# A nanobody against the helical surface of EspC

The target was the excreted virulence factor EspC from Cellulomonas sp. SLBN-39: MVSTPSTHPPDSSEAFERLLEDRGRALDAAGDTDGAGGLSSVRGLIWYAKGHEGVISATRAYTFASHRAEAYEQEADLYAHAGDVAREQVARRAAAAIRDVMAEGLGG

The starting binder was a nanobody: EVKLVESGGGLVQPGGSLRLSCAASGSILGLFLSGWYRQTPGKQRDLVADISSRGRTDYGDSVKGRFTISRDNTKNTVYLQMNSLKPEDTAVYYCYGISFSDTAYWGQGTQVTVSS

A model of the two together, with the target as the first chain:
């Protein structure tokens, strides 16, 4: 019996975590520290959840990423209303990086 | 700083319902994610449900379809409506929240006991 394809598909967050790490390093190297910071925030949230849940699913990890991107977008909207363009753009770049990695992972 | 206080726990028969409340002493608007975990002795904490500041929800597999999380920003409160309760739902339920600075806050817990 072939055990890997015939039992249960792996659904842990590990592949997504590696993607976040790899793209975070690439963004840092390219000088996009705001985008890298966004990915680092998501990795921290996933790490924190694993600390008390144990293994978490890819679906839950993507949900954390979605929530965090939404939070950056909410902050960006508040900064835009206050006229703080610099902080607005920091938050928007962080959110965009998260959403780009989510889209890449789902498309892969 | 945010302080979270749970209420609404107690003893209930199987098939019954309870509603948990989690009141935030600061502004709940400082939390982008809030919700509930539960824990039985000797086990890790299980996600029950969480809800984002824009109302997007996530549920643990064992509670989907029976529990509903909601958030009322004007009352600084997160609610968990628990229906069709089973003995397996017996646990200490903890409210939690995560701020926009990625700081986590936890309540002290409220006991829910489903006695058969």
């Amino acid at each position: 019996m072939v055990s890997t394809p015939s039992t249960h598909p792996p659904d842990s967050s590990e592949a997504f975590e590696r993607l976040l790490e790899d793209r975070g390093r690439a963004l840092d190297a390219a000088g996009d520290t705001d985008g890298a910071g966004g990915l680092s925030s998501v990795r921290g949230l996933i790490w924190y959840a694993k600390g008390h849940e144990g293994v978490i699913s890819a679906t839950r990890a993507y949900t954390f990423a979605s929530h965090r991107a939404e939070a950056y977008e909410q902050e960006a909207d508040l900064y835009a209303h206050a006229g703080d363009v610099a902080r607005e753009q920091v938050a928007r770049r962080a959110a965009a990086a998260i959403r780009d990695v989510m889209a890449e992972g789902l498309g892969g | 700083e945010v302080k979270l206080v749970e209420s609404g726990g107690g003893l209930v028969q199987p098939g019954g319902s309870l509603r948990l409340s989690c009141a935030a002493s600061g502004s709940i608007l400082g939390l982008f994610l809030s919700g509930w975990y539960r824990q039985t002795p000797g086990k890790q904490r299980d996600l029950v449900a969480d809800i984002s500041s824009r109302g997007r929800t996530d549920y643990g597999d064992s509670v989907k379809g029976r529990f509903t999380i909601s958030r009322d920003n004007t009352k600084n409160t997160v609610y968990l409506q628990m229906n069709s309760l089973k003995p397996e739902d017996t646990a200490v339920y903890y409210c939690y929240g995560i701020s926009f600075s990625d700081t986590a806050y936890w309540g002290q817990g409220t006991q829910v006991t489903v006695s058969s």

Residues are numbered sequentially along each chain, without an antibody numbering scheme. The site was almost entirely helical, running from target S41 to D77. It offered nonpolar and aromatic surface at L45, Y48, F64, H67 and A71, among charged residues such as R60, R68, E70 and D77. All three binder CDRs and part of the framework faced it.

Every structure here was computed, and each verdict on binding came from assessing those models rather than from measurement. Mutations were made in the binder, and each mutant was compared with its parent, the best design up to that point.

## S52->T

S52->T was likely neutral for binding relative to the parent. Threonine added a methyl group to this CDR2 position but kept the hydroxyl, and like serine it lay against target H67 and hydrogen-bonded to E70. The mutation was not carried forward.

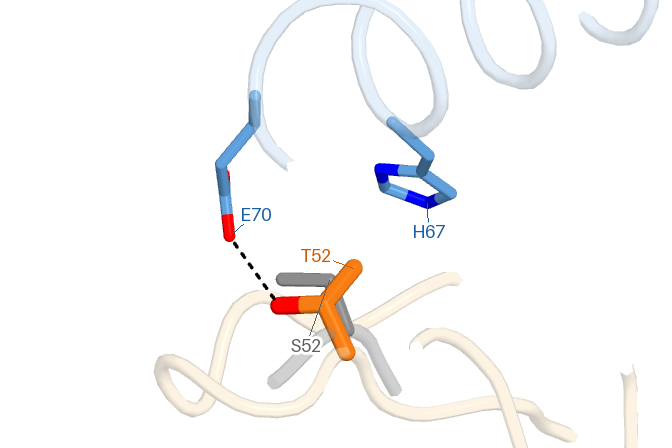
S52->T beside target H67 and E70, with the old side chain gray, the new one orange and target residues blue. The close-ups each come from a single predicted structure, whose polar contacts are dashed; some don't hold up in repeat predictions, and the text doesn't count them.

## S52->P and D102->N

In the model, S52->P with D102->N probably lowered affinity. Proline could not supply the hydrogen bond to target E70. In CDR3, asparagine exchanged the salt bridge to target R68 for a neutral hydrogen bond, though it also touched L45. Either lost interaction could have been responsible.

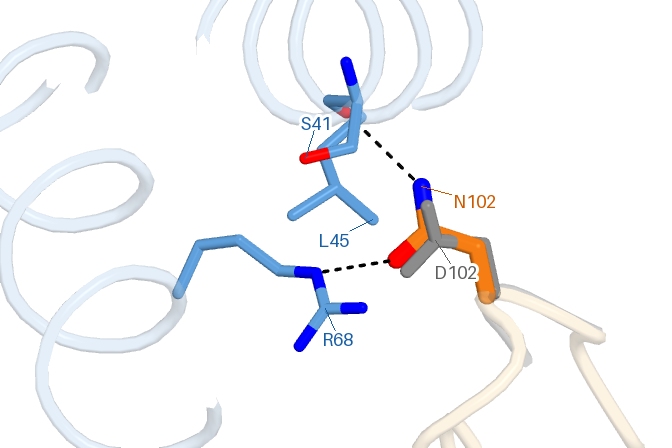
D102->N with target S41, L45 and R68.

## F100->I

With F100->I, predicted binding became much worse. The CDR3 phenylalanine had rested on target A71, Q74 and E75. Isoleucine kept the backbone hydrogen bond to R68 but otherwise reached only E75, and binder R54 switched its salt bridge from target D77 to E70. A shorter, branched side chain apparently could not cover the same stretch of helix.

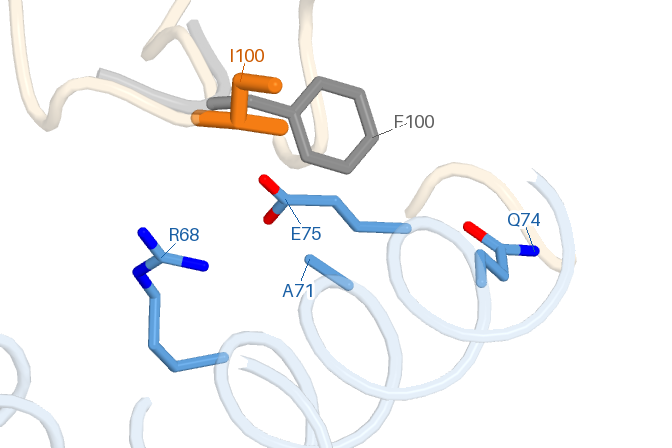
F100->I with target R68, A71, Q74 and E75.

## F100->R and A104->K

Once F100->R and A104->K were made, the binder was expected to grip more loosely than the parent. Arginine kept only the backbone bond to target R68, forming no salt bridge with nearby E75. Lysine, also in CDR3, touched target Y48 just as alanine had. The lost ring was the more visible change, although the mutations were not separated.

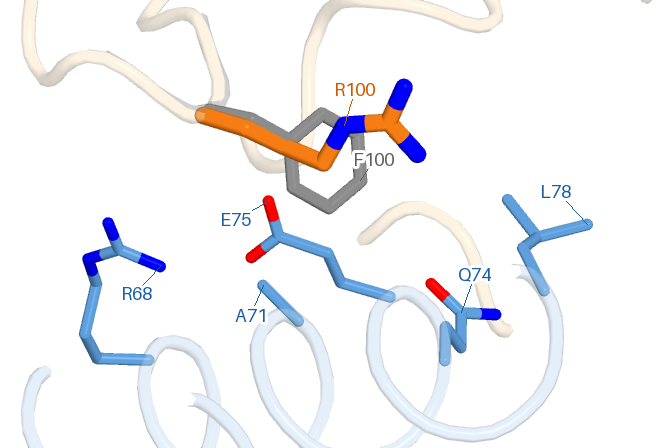
F100->R with target R68, A71, Q74, E75 and L78.

## A104->F

A104->F was predicted to benefit binding. Alanine had touched only target Y48, whereas phenylalanine spanned both Y48 and L45, plausibly burying more of this hydrophobic patch. Elsewhere, binder Q44 and R56 gained contact with target E53 and H67, respectively. This mutant became the parent.

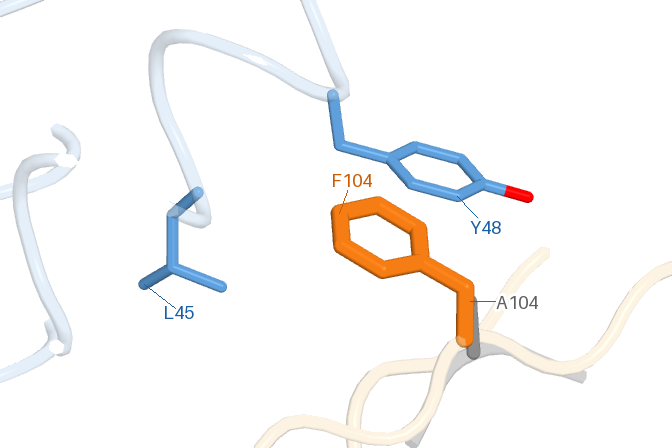
A104->F with target L45 and Y48.

## D58->Y and F100->L

According to the model, D58->Y with F100->L probably reduced affinity. In CDR2, tyrosine lay against target R60 and T63 but gave up the salt bridge to R60. Leucine, like isoleucine before it, lost target A71 and Q74. That resemblance pointed to position 100, leaving the effect of tyrosine unresolved.

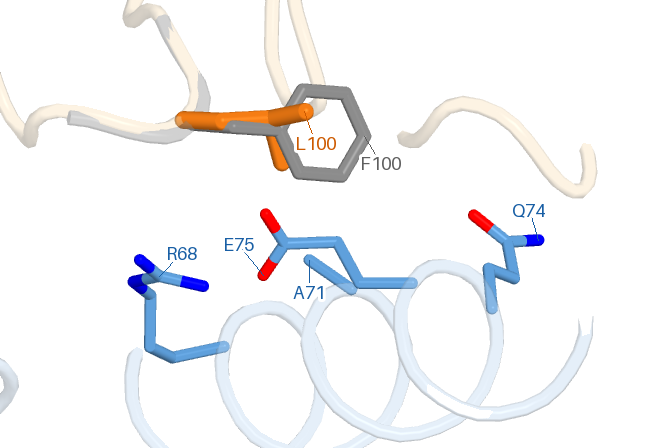
F100->L with target R68, A71, Q74 and E75.

## L33->G and D50->N

For L33->G with D50->N, predicted binding fell sharply. The model could not place this mutant reliably, so its contacts were unknown. Glycine removed a CDR1 side chain that had rested on target F64 and H67, while asparagine removed the CDR2 charge that had paired with target R60.

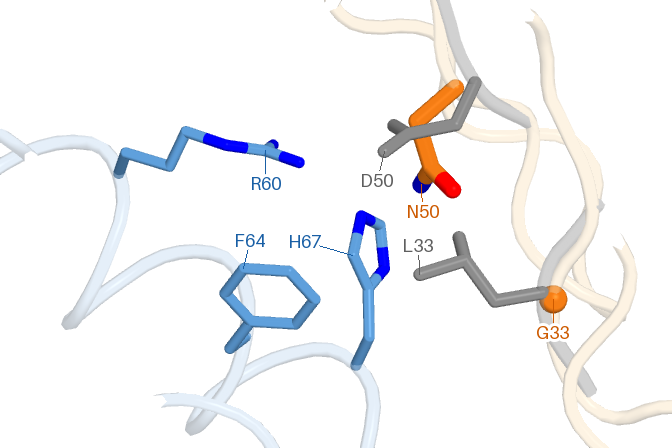
D50->N and L33->G laid onto the parent's pose, with target R60, F64 and H67.

## D102->K

After D102->K, the binder was expected to hold the target far more loosely, and no dependable binding arrangement emerged. Aspartate had hydrogen-bonded to target S41, touched L45 and formed a salt bridge with R68. Reversing the charge presumably turned attraction to that arginine into repulsion.

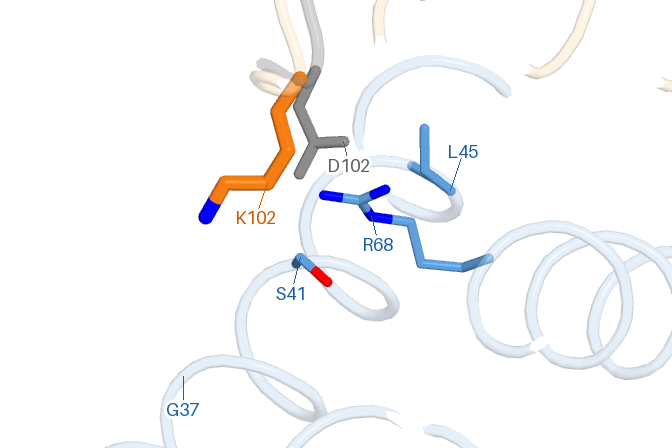
D102->K with target G37, S41, L45 and R68.

## F32->W, S52->T and R56->S

F32->W, S52->T and R56->S together were likely beneficial for binding. In CDR1, the larger tryptophan ring kept target H67, R68 and A71 and extended to L45 and F64, while binder I98 also reached F64. Threonine both hydrogen-bonded to target E70 and rested against it and H67. Serine 56 replaced a salt bridge to E70 with a hydrogen bond.

Binder D50 lost its salt bridge to target R60, and binder L33 lost target H67. Broader packing may have outweighed these losses, but no single mutation could be credited. All three entered the new parent.

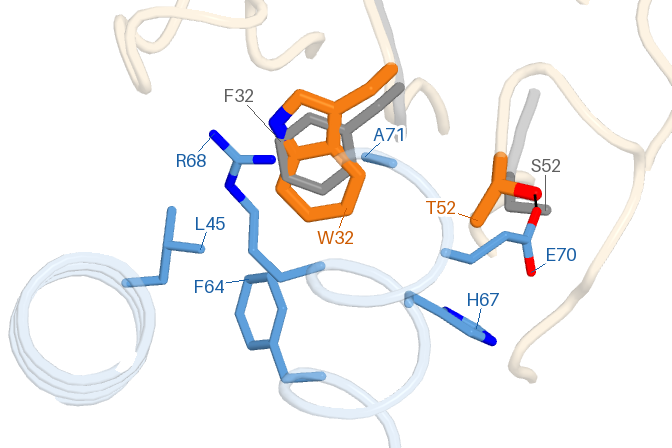
F32->W and S52->T with target L45, F64, H67, R68, E70 and A71.

## D50->Y, S53->D and F104->R

The model indicated that D50->Y, S53->D and F104->R probably cut affinity severely, and it yielded no trustworthy complex. Binder D50 had only grazed the target, but S53 had hydrogen-bonded to target Q74, and F104 had covered L45 and Y48. Placing an acid near an acidic stretch of helix, or a charge on the hydrophobic patch, could each have been costly.

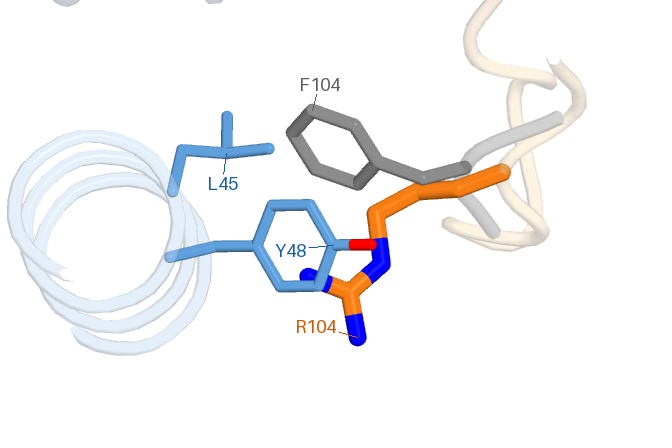
F104->R laid onto the parent's pose, with target L45 and Y48.

## D102->I

With D102->I, computed binding dropped steeply. Isoleucine merely touched target S41, losing the hydrogen bond there, the contact with L45 and the salt bridge to R68. Together with the lysine result, this suggested that the negative charge itself mattered.

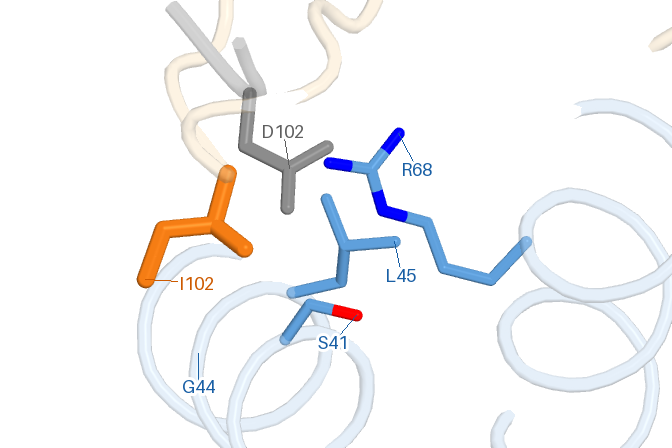
D102->I with target S41, G44, L45 and R68.

## T52->V and S53->A

Once T52->V and S53->A were made, the predicted grip was far looser than the parent's. Each removed a hydroxyl from CDR2. Valine preserved the packing against target H67 and E70 but not the hydrogen bond, and alanine scarcely reached Q74. Binder D50 regained its salt bridge to target R60, which evidently did not compensate.

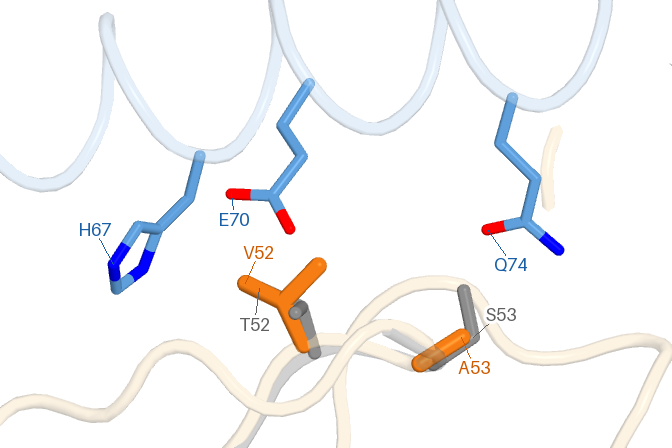
T52->V and S53->A with target H67, E70 and Q74.

## T52->S and F104->R

T52->S with F104->R was likely very detrimental to binding. Serine kept the hydrogen bond to target E70 but no longer packed against it. Arginine retained target Y48 and lost L45, while binder W32 and I98 both lost target F64. Since serine and threonine had been interchangeable in an earlier parent, arginine was the stronger suspect.

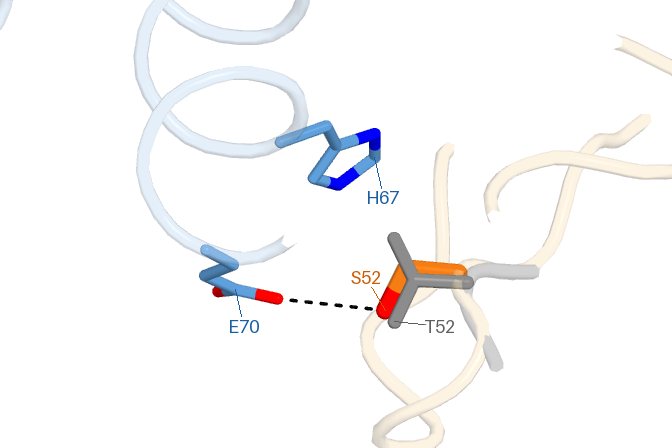
T52->S with target H67 and E70.

## W32->Y, F100->L and F104->A

In the model, W32->Y, F100->L and F104->A probably lowered affinity greatly. Tyrosine kept target R68 and A71 but lost L45, F64 and H67. Leucine retained only the backbone bond to R68, and alanine only the contact with Y48. All three side chains had shrunk, and the reduced packing was a plausible cause.

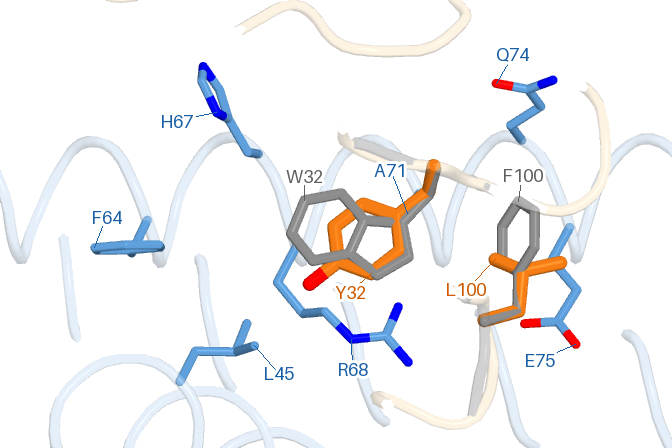
W32->Y and F100->L with target L45, F64, H67, R68, A71, Q74 and E75.

## W32->D and R54->H

For W32->D with R54->H, predicted binding became much worse, and the mutant's position on the target was uncertain. Aspartate put a small, charged group where tryptophan had covered largely nonpolar surface. Histidine, shorter and mostly uncharged, was a poor substitute for the CDR2 arginine that had lain along target E70 and Q74 and paired with D77.

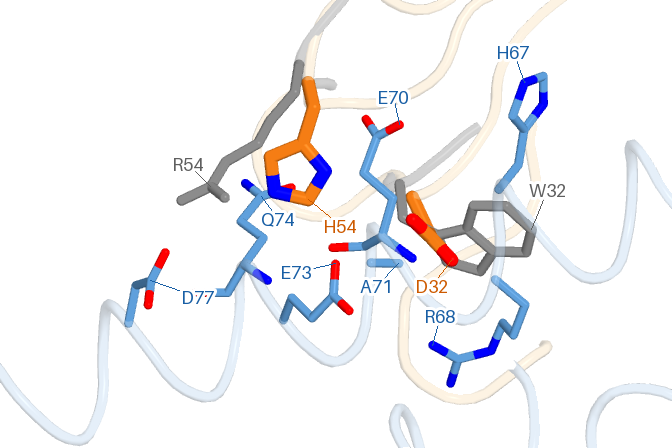
W32->D and R54->H laid onto the parent's pose, with target H67, R68, E70, A71, E73, Q74 and D77.

## S34->V and D58->F

After S34->V and D58->F, the binder was expected to grip more tightly than the parent. Phenylalanine gave up the salt bridge to target R60 but lay across T59, R60 and T63, and an aromatic face can sit favorably against arginine. Position 34, in CDR1, made no consistent target contact before or after, though an indirect effect could not be excluded. Both mutations were carried forward.

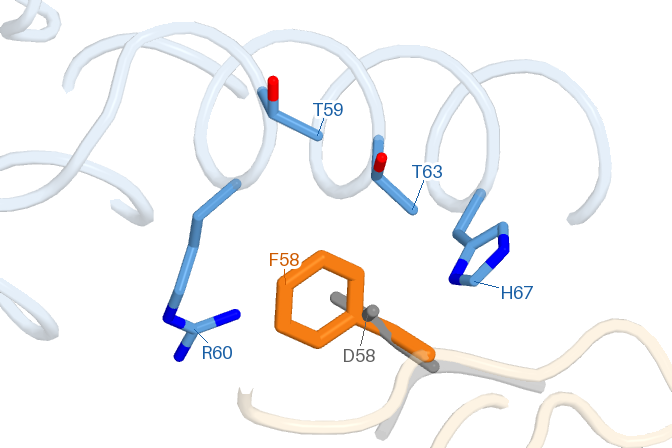
D58->F with target T59, R60, T63 and H67.

## W32->L, F100->W and F104->M

W32->L, F100->W and F104->M were predicted to be strongly detrimental, and no reliable pose was found. Two rings that had shared target L45 became aliphatic, while the ring against A71 and E75 grew. Hydrophobicity alone therefore seemed insufficient, although the individual effects could not be distinguished.

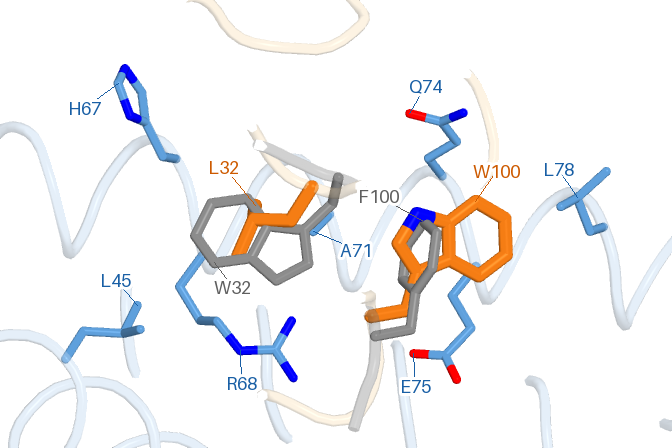
W32->L and F100->W with target L45, H67, R68, A71, Q74, E75 and L78.

## T52->S and F58->D

According to the model, T52->S with F58->D probably weakened affinity. These reversions gave up packing against target E70 and T59, respectively. Binder D58 and D50 both recovered salt bridges to target R60, so in this combination the ion pairs appeared to be worth less than the packing they replaced.

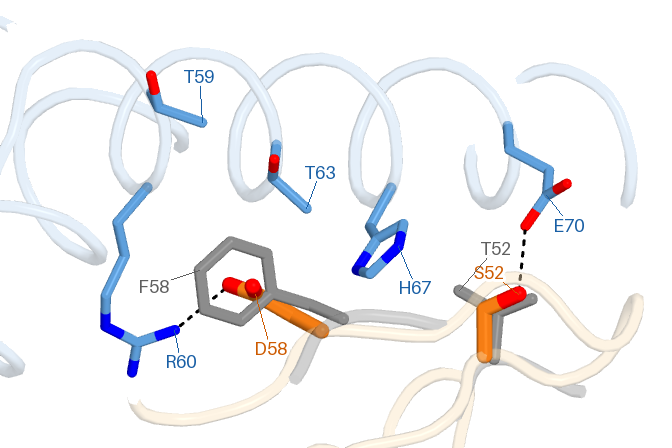
F58->D and T52->S with target T59, R60, T63, H67 and E70.

## S53->D, R54->N and F58->P

With S53->D, R54->N and F58->P, computed binding deteriorated greatly, and the complex could not be modelled with confidence. Aspartate replaced the serine bonded to target Q74, and asparagine removed the partner of D77, making CDR2 more negative opposite an acidic surface. Proline removed the ring over target R60 and may have distorted the backbone.

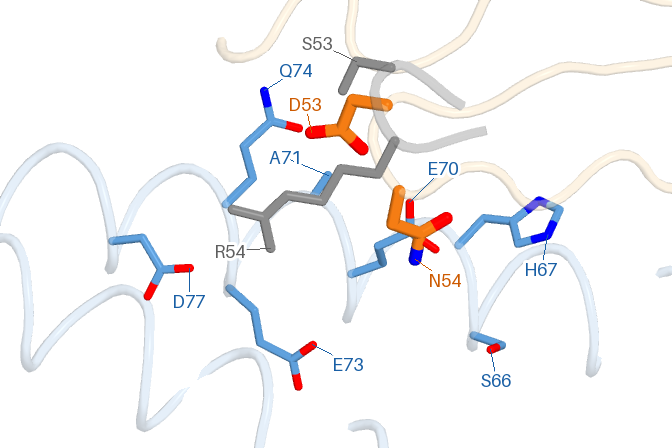
R54->N and S53->D laid onto the parent's pose, with target S66, H67, E70, A71, E73, Q74 and D77.

## The resulting design and the target's preferences

The best design overall had this sequence: EVKLVESGGGLVQPGGSLRLSCAASGSILGLWLVGWYRQTPGKQRDLVADITSRGSTFYGDSVKGRFTISRDNTKNTVYLQMNSLKPEDTAVYYCYGISFSDTFYWGQGTQVTVSS

It carried F32->W, S34->V, S52->T, R56->S, D58->F and A104->F. It was predicted to bind far better than the starting nanobody, with a confidently modelled interface.

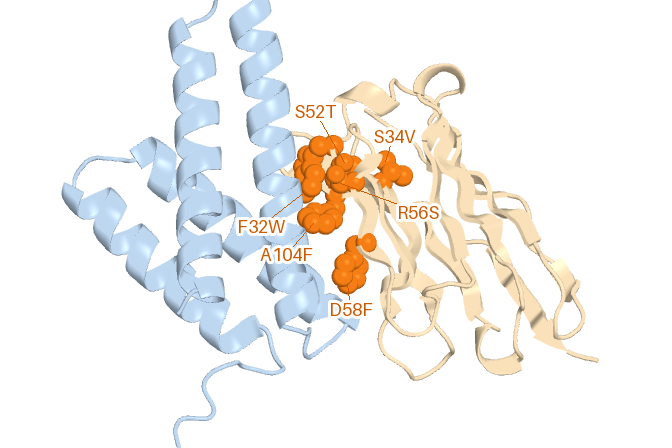
The whole final complex, with the target pale blue, the binder pale orange and side chains that differ from the start as orange spheres.

The predictions favored aromatic side chains lying across the target's helices. The clearest cases, each tested alone, were binder F104 over target L45 and Y48, and binder F100 over target A71 and E75. Combined mutations also supported binder W32 across target L45, F64, H67, R68 and A71, and binder F58 over target T59, R60 and T63.

Among polar contacts, they most clearly favored an aspartate at binder position 102, facing target R68 and S41. Less directly, they supported hydroxyls at binder positions 52 and 53 for target E70 and Q74, and arginine at 54 for target D77. Salt bridges to target R60 appeared dispensable. Framework contacts from binder Y37, R45, L47 and W106 completed the interface but were never tested by mutation.

The changes to avoid, on these predictions, were replacing the rings with aliphatic or charged side chains, removing or reversing the charge at position 102, stripping the hydroxyls from 52 and 53, and probably adding negative charge opposite the target's acidic stretch from E70 to D77.